How does a small helical protein grip a surface where greasy side chains and proline rings lie among polar and charged groups? It has to cover the former while leaving the latter with partners or access to water. That is the problem posed by this target, a glutathione S-transferase domain-containing protein from Actinomycetes.

Target sequence: MILHFCPRADWEAALETGTYRAPSLDTQGFIHCSTPAQVAIPANVLVRGRTDILLLILDEEKLPEPIVWEDGDPPDPGGMQFPHLYAPIPVAAVTATREWLPEPDGSFREPTDLPA

Starting binder: MVELLLKLAKKVARLYRQEGISVKEAKKILKEIAKEYGFTKEEEKQLFQYWYIAASFKVEEYEPNQ

Here is the predicted structure of the unmutated complex.
């Protein structure tokens, strides 16, 4: 299962155009994605404490490019790789969205009740 | 403490992305920070992990000053 998190406003803008574009697509050439087991790791650094975050659940078969599992730059010292998407996400490729709220201390927990 | 570690890690991530310092130089700065603040080994490990994520995901793109 491949996820992407974003602000609700960005998803709402994508619904208007039919396509979601993260800023990283333009600056790094790809969109950062995660598995359910990984997704809290970047969220706790990047969006800690935010209450406007959605999880986008992706259908890999509907993506315009395959998911590429690779190191980041800089690479993780433990060798963890993340899924990267070298294309925008069509709205049609998002099978579901979920509100993802932090705990009272601002931390995000691994999501465990996601639609298949 | 988590907020302090994140703040410091993000500063070094900006040096990496915006100033173009090397990975080696960034790690040296993180080690110097850990010594100056007297961080434990666990806090230093967390500082490096936060830096890694902030740099690789480009934390400045998640700061809301478009």
């Amino acid at each position: 299962m491949i996820l992407h998190f974003c602000p609700r406003a960005d998803w709402e803008a994508a619904l208007e155009t039919g396509t979601y574009r993260a800023p990283s697509l333009d600056t790094q050439g790809f969109i950062h994605c995660s598995t359910p087991a990984q997704v809290a790791i970047p969220a706790n650094v990047l969006v800690r404490g935010r209450t406007d975050i959605l999880l986008l659940i992706l259908d890999e078969e509907k993506l315009p490019e395959p998911i590429v599992w690779e190191d980041g730059d800089p690479p993780d010292p433990g060798g963890m790789q993340f899924p990267h998407l070298y294309a925008p996400i069509p709205v049609a490729a998002v099978t579901a969205t979920r509100e993802w709220l932090p705990e009272p201390d601002g931390s995000f927990r691994e999501p465990t009740d996601l639609p298949a | 403490m988590v907020e302090l570690l994140l703040k410091l890690a993000k500063k070094v991530a900006r040096l990496y992305r915006q100033e173009g310092i090397s990975v080696k130089e960034a790690k040296k700065i993180l080690k110097e920070i850990a010594k100056e603040y007297g961080f434990t080994k666990e806090e230093e490990k967390q500082l490096f992990q936060y830096w890694y994520i902030a740099a690789s995901f480009k934390v400045e793109e998640y700061e809301p000053n478009q």

All structures and outcomes here come from computer predictions of the interface, not from measurements. Each mutant is built on and compared with the reference, the best design so far, which is initially the starting binder. Residues belong to the binder unless marked as the target's.

What happens on changing isoleucine 53 to methionine in helix 3 and valine 59 to phenylalanine in helix 4?

Prediction: Computed binding is essentially unchanged, and the reference stays. Met53 keeps isoleucine's contacts with target Ile41, Pro42 and Val45 and adds target Phe82, while Phe59 only grazes target Leu46, against which valine rests. A gain and a loss may cancel.

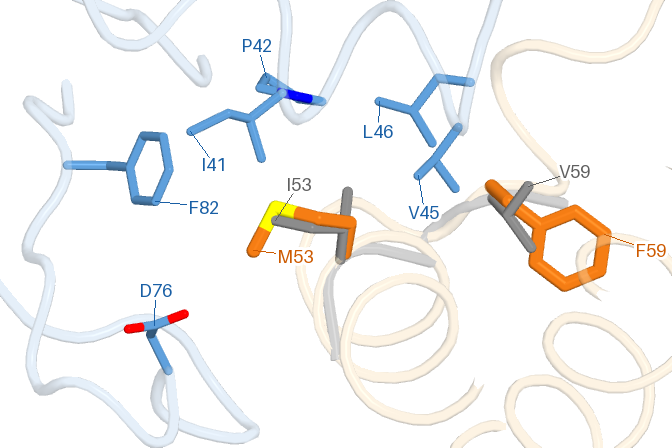
Isoleucine 53 to methionine and valine 59 to phenylalanine, with old side chains gray, new ones orange, and target residues, including Ile41, Leu46 and Phe82, blue. Here and below, any dashes link polar atoms that lie close in one sampled model; the text counts only contacts that most of the models share.

How about tyrosine 50 to asparagine in helix 3, with glutamate 61 to aspartate in helix 4?

Prediction: Modelled binding is improved, and both edits enter the reference. Asn50 largely gives up tyrosine's contact with target Val45. Asp61 loses a hydrogen bond to the target's Ser24 backbone, but still touches its Pro23 and now packs against its Thr27 as well as hydrogen-bonding to it. The shorter acid may fit better, although other gains, including a salt bridge from Glu3 to target Arg48, could contribute.

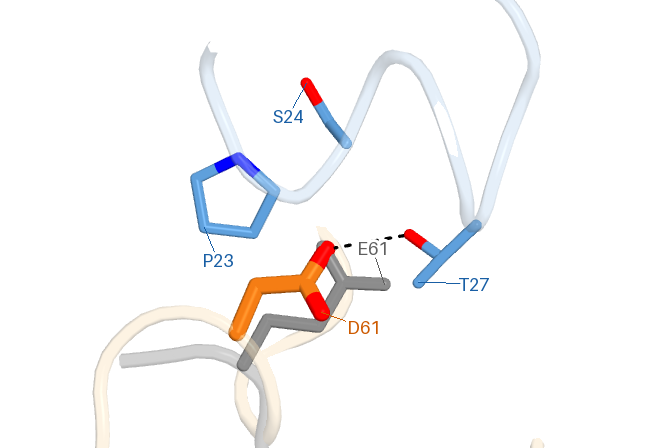
Glutamate 61 to aspartate, beside target Pro23, Ser24 and Thr27.

What follows from isoleucine 53 to valine and phenylalanine 57 to leucine, both in helix 3?

Prediction: This mutant is predicted to bind far worse. Val53 retains target Ile41 and Val45 but falls short of target Pro42, Leu46 and Phe82. Leu57 also loses target Phe82. The smaller side chains probably leave this hydrophobic patch underfilled.

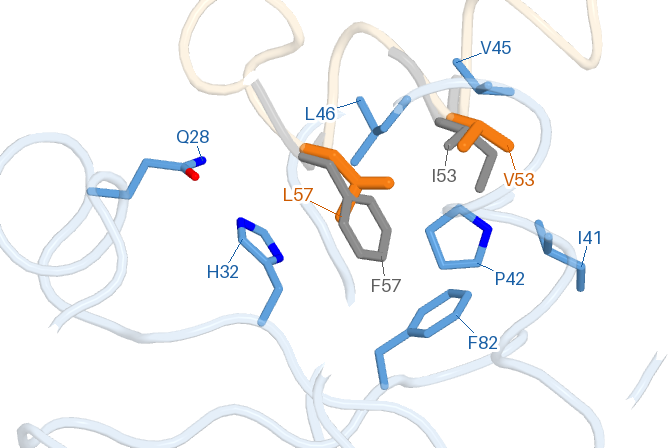
Isoleucine 53 to valine and phenylalanine 57 to leucine, near target Pro42, Leu46 and Phe82.

How does valine 59 to isoleucine fare alongside aspartate 61 to glutamate?

Prediction: Expected affinity is lower. Ile59 meets target Leu46 just as valine does. Glu61 keeps target Pro23 but, in this mutant, neither touches nor hydrogen-bonds to target Thr27, and the Glu3 salt bridge disappears. Those losses may explain the decline.

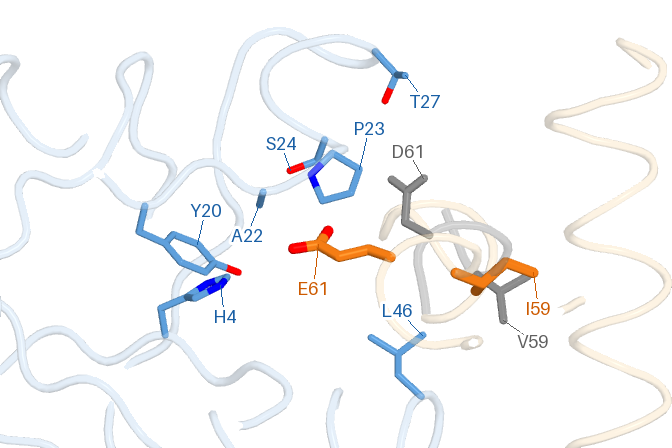
Valine 59 to isoleucine and aspartate 61 to glutamate, with target Pro23, Thr27 and Leu46.

What is the effect of tyrosine 16 to arginine in helix 1, plus aspartate 61 to valine?

Prediction: The pair is computed to be strongly unfavorable. Tyr16 hydrogen-bonds to target Asp73 and lies against it and target Pro74. Arg16 offers a salt bridge instead, but neighboring Arg17 loses its own bonds to that aspartate. Meanwhile, the nonpolar Val61 side chain cannot hydrogen-bond to target Thr27.

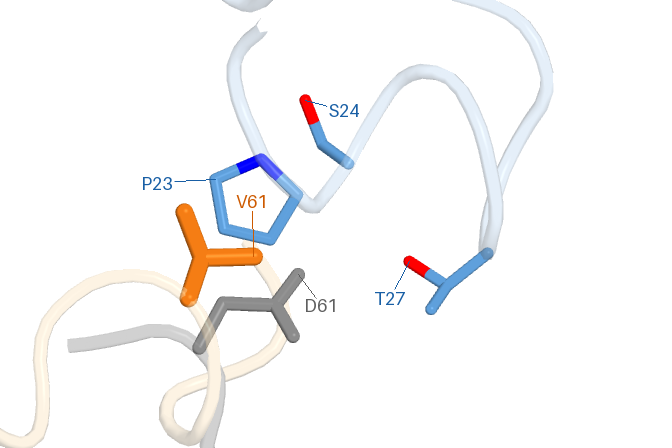
Aspartate 61 to valine, beside target Pro23, Ser24 and Thr27.

What comes of valine 2 to alanine in helix 1, with phenylalanine 57 to tyrosine?

Prediction: Computed binding is sharply reduced. Ala2 scarcely reaches target Arg48, valine's packing partner, and Glu3 loses its salt bridge there. Tyr57 loses target Phe82, perhaps because its hydroxyl is awkward to bury and shifts the ring.

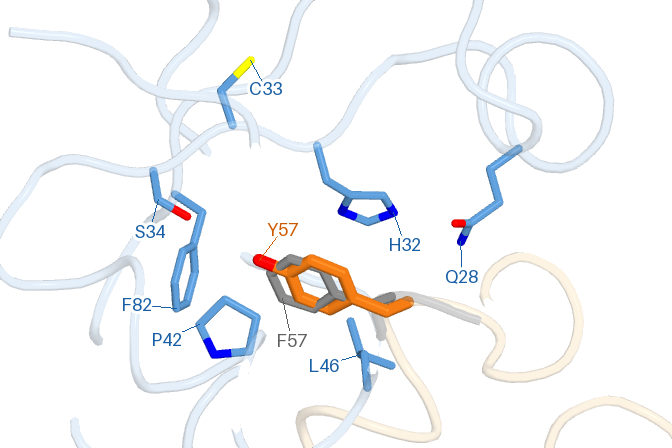
Phenylalanine 57 to tyrosine, among target His32, Pro42, Leu46 and Phe82.

What does phenylalanine 57 to leucine do alone?

Prediction: The edit is predicted to be very harmful. Leu57 still meets target His32, Pro42 and Leu46 but misses target Phe82. With no second edit involved, this suggests that the pocket needs the reach and flat face of a ring.

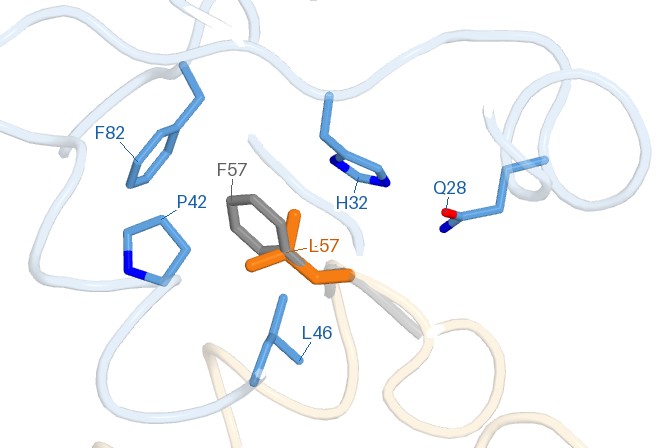
Phenylalanine 57 to leucine, among target His32, Pro42, Leu46 and Phe82.

What if helix 3 takes asparagine 50 to aspartate and alanine 55 to glycine?

Prediction: Modelled affinity is lower. Position 50 hardly engages target Val45 either way, whereas Gly55 lacks the methyl group that alanine sets against target Pro74. That lost packing, or glycine's tendency to loosen helices, is a plausible cause.

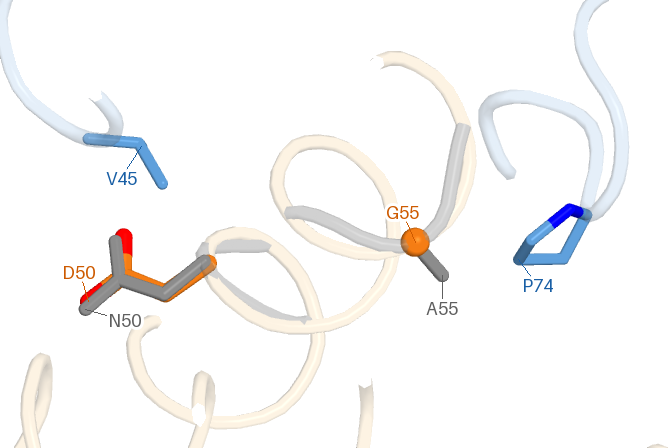
Asparagine 50 to aspartate and alanine 55 to glycine, with target Val45 and Pro74.

How does lysine 28 to glutamate in helix 2 combine with aspartate 61 to glutamine?

Prediction: The mutant is expected to bind much worse. Gln61 trades target Thr27 for packing and a backbone hydrogen bond at target Ser24, and Lys58 also slips off that threonine. Position 28 has no lasting target contact in either form, though its charge reversal could matter indirectly.

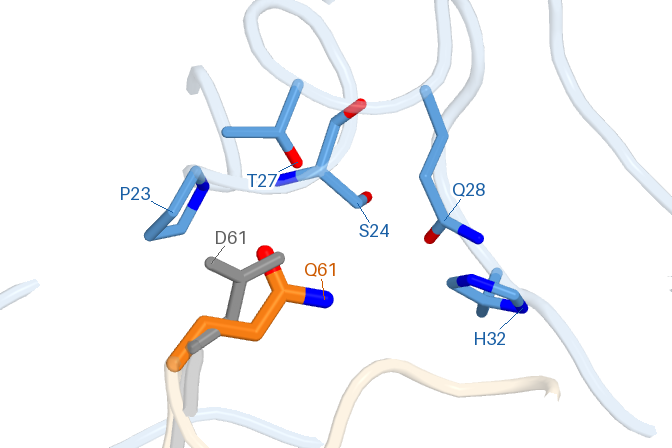
Aspartate 61 to glutamine, near target Pro23, Ser24 and Thr27.

What about aspartate 61 to leucine and tyrosine 62 to asparagine, neighbors in helix 4?

Prediction: Computed binding is reduced. Leu61 leaves target Pro23 and Thr27 for target Leu46, while the small, polar Asn62 gives up tyrosine's hold on target Phe5 and Leu46. Either loss could be responsible.

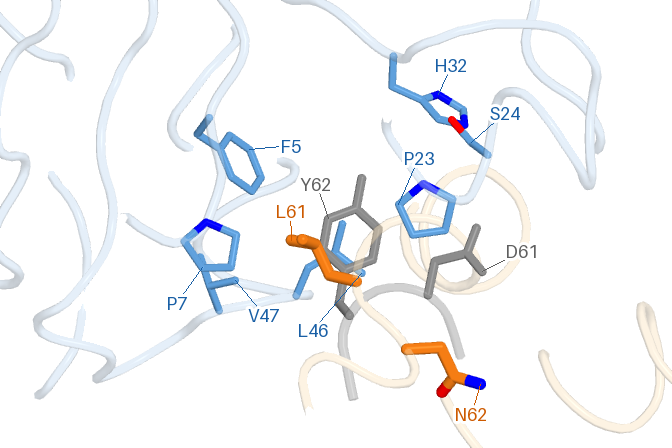
Aspartate 61 to leucine and tyrosine 62 to asparagine, with target Phe5, Pro23 and Leu46.

What results from tyrosine 52 to phenylalanine in helix 3, together with tyrosine 62 to phenylalanine?

Prediction: These edits are predicted to be harmless, but are not carried forward. Phe52 keeps target Pro74, Pro75 and Pro77 and adds target Asp76 and Phe82, while Phe62 preserves tyrosine's contacts. The rings seem to matter more than the hydroxyls.

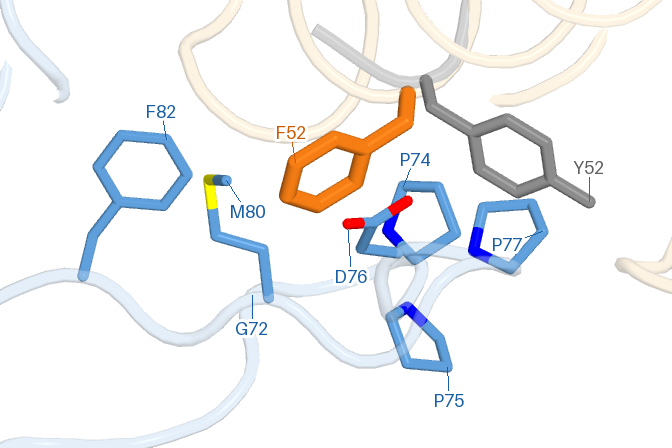
Tyrosine 52 to phenylalanine, beside target Pro74, Pro75, Pro77 and Phe82.

How does the binder respond to leucine 6 to tyrosine in helix 1 and aspartate 61 to phenylalanine?

Prediction: Expected affinity is far lower. Tyr6 adds target Asn44 to leucine's contacts with target Val45 and Arg48, but Val2, Tyr16 and Arg17 all shed interactions, as though the ring displaces their helix. Phe61 finds no stable partner in place of target Pro23 and Thr27.

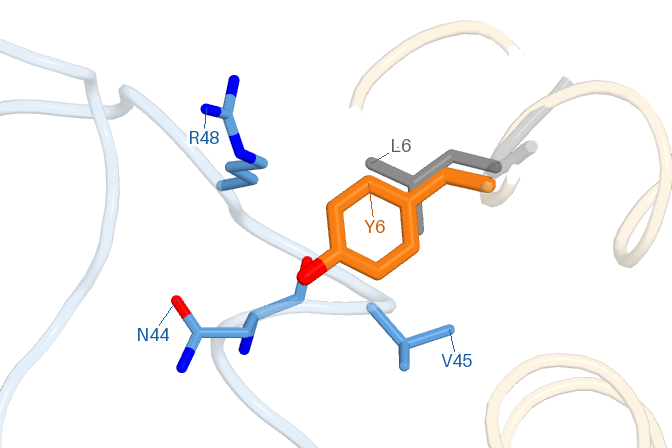
Leucine 6 to tyrosine, with target Asn44, Val45 and Arg48.

What happens with glutamate 3 to lysine in helix 1, plus tyrosine 62 to phenylalanine?

Prediction: The combination is computed to be unfavorable. Phe62 keeps its packing and gains target Val47 and a backbone hydrogen bond to target Arg50. The likelier cause is Lys3, whose positive charge cannot replace glutamate's salt bridge to target Arg48.

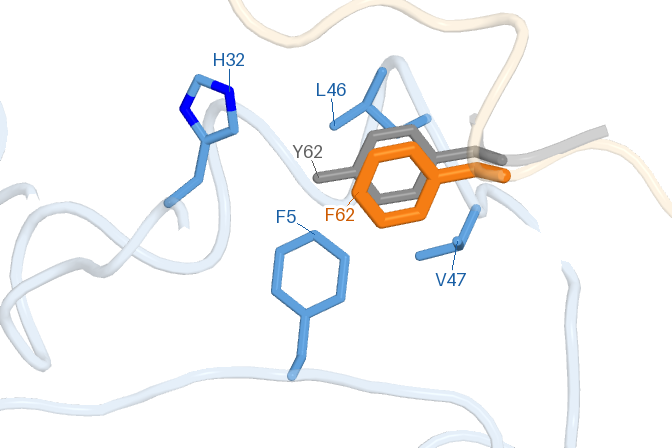
Tyrosine 62 to phenylalanine, near target Phe5, Leu46 and Val47.

What does tryptophan 51 to tyrosine do in helix 3?

Prediction: This single edit is predicted to be helpful, and Tyr51 joins the reference. Both rings rest on target Pro74, and Ile53 even loses touch with target Leu46, so the contacts do not explain the gain.

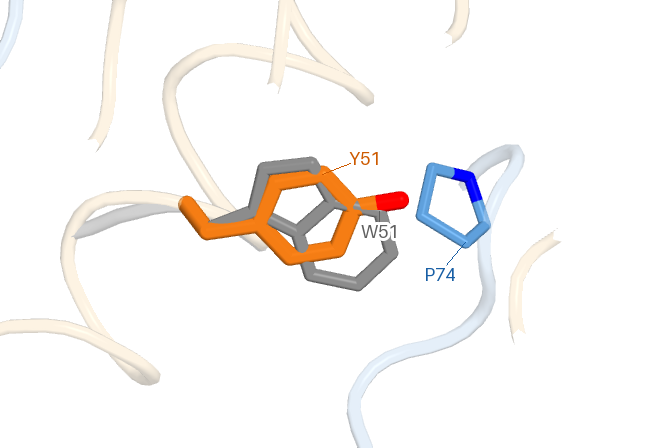
Tryptophan 51 to tyrosine, beside target Pro74.

How does phenylalanine 57 to tryptophan fare with tyrosine 62 to phenylalanine?

Prediction: Modelled binding is reduced. Trp57 keeps all of phenylalanine's partners and adds target Phe5, while Phe62 again gains a backbone hydrogen bond to target Arg50. The added contacts do not account for a decline, but the larger ring may strain the pocket.

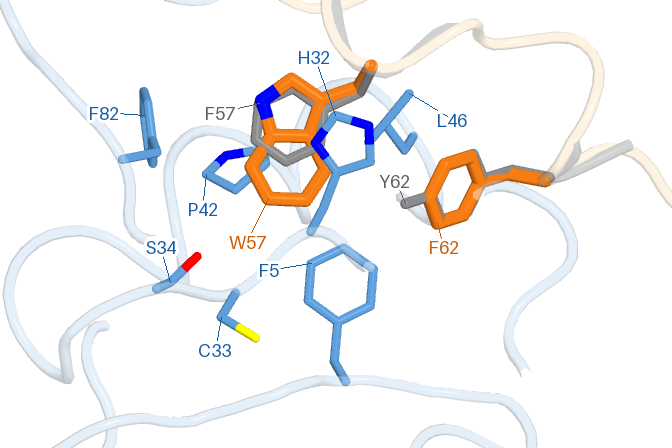
Phenylalanine 57 to tryptophan and tyrosine 62 to phenylalanine, among target Phe5, His32, Leu46 and Phe82.

What follows from isoleucine 53 to tyrosine and valine 59 to tryptophan?

Prediction: The mutant is predicted to bind worse. Tyr53 gains target Phe82 and a hydrogen bond to target Asp76 but loses target Pro42, and Trp59 merely brushes valine's partner, target Leu46. Compact aliphatic side chains may match this surface more closely.

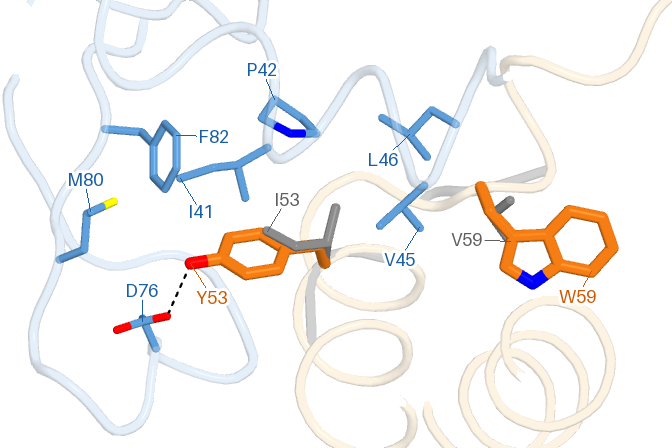
Isoleucine 53 to tyrosine and valine 59 to tryptophan, with target Pro42, Leu46, Asp76 and Phe82.

What about lysine 58 to asparagine in the loop before helix 4, with proline 64 to lysine in that helix?

Prediction: Computed affinity is higher, and the reference takes both edits. Lys58 leans on target Thr27 and Gln28, whereas Asn58 keeps the glutamine contact and hydrogen-bonds to the threonine. Ile53 also regains target Leu46. The new bond plausibly helps, though an indirect effect of position 64, which makes no persistent target contact, remains possible.

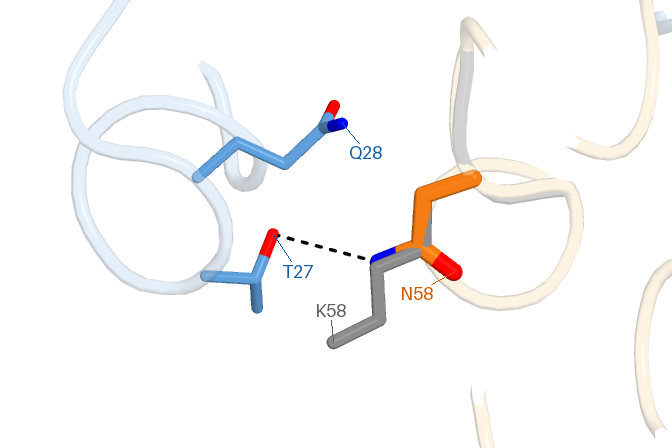
Lysine 58 to asparagine, beside target Thr27 and Gln28.

What is the effect of tyrosine 51 to phenylalanine?

Prediction: Modelled binding is about the same, so Tyr51 stays. Either ring lies against target Pro74, suggesting that the hydroxyl contributes little.

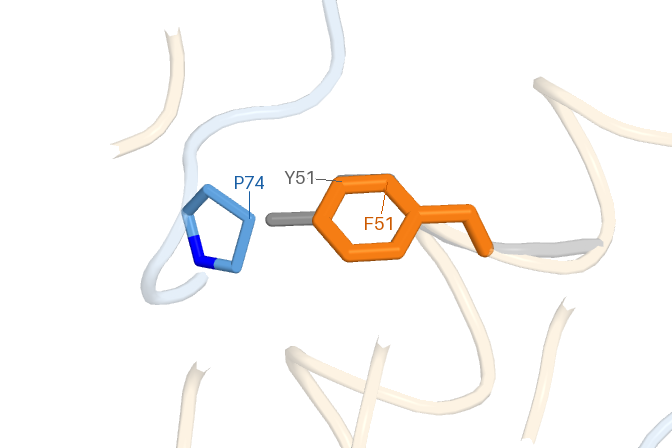
Tyrosine 51 to phenylalanine, beside target Pro74.

The best design overall carries tyrosine 50 to asparagine, tryptophan 51 to tyrosine, lysine 58 to asparagine, glutamate 61 to aspartate and proline 64 to lysine. It is predicted to bind far better than the starting binder, and its interface is modelled with confidence.

Final binder: MVELLLKLAKKVARLYRQEGISVKEAKKILKEIAKEYGFTKEEEKQLFQNYYIAASFNVEDYEKNQ

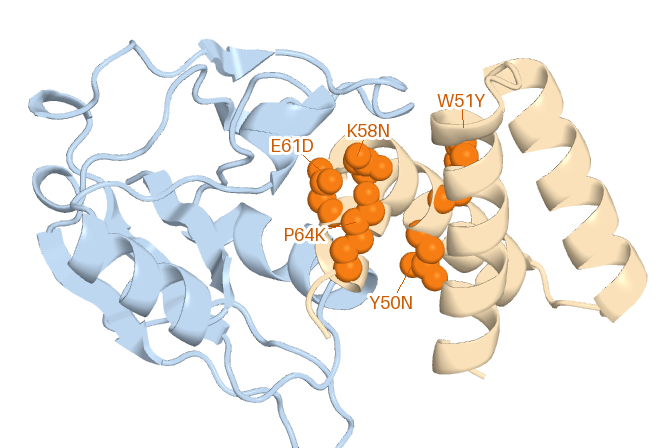
The whole final complex, with the target pale blue, the binder pale orange and side chains that differ from the start as orange spheres.

For this target, the predictions favor a closely fitted hydrophobic center. Phe57 sits among target His32, Pro42, Leu46 and Phe82, flanked by aliphatic Ile53 and Val59. Single aromatic rings at 51 and 52, with the methyl of Ala55, cover the target's proline-rich loop around Pro74, and another ring at 62 covers target Phe5 and Leu46. Tyrosine and phenylalanine appear to serve about equally at 51, 52 and 62.

Around that center, the predictions favor short polar side chains, Asn58 and Asp61, that hydrogen-bond to target Thr27. They also favor keeping Tyr16 and Arg17 at target Asp73, and Val2, Leu6 and an acidic residue 3 near target Arg48. They disfavor leucine at 57 most clearly. Mutants with other rings at 57, valine or tyrosine at 53, glycine at 55, lysine at 3 or any tested replacement of Asp61 are also predicted to bind worse, although those warnings rest on paired edits and are less certain.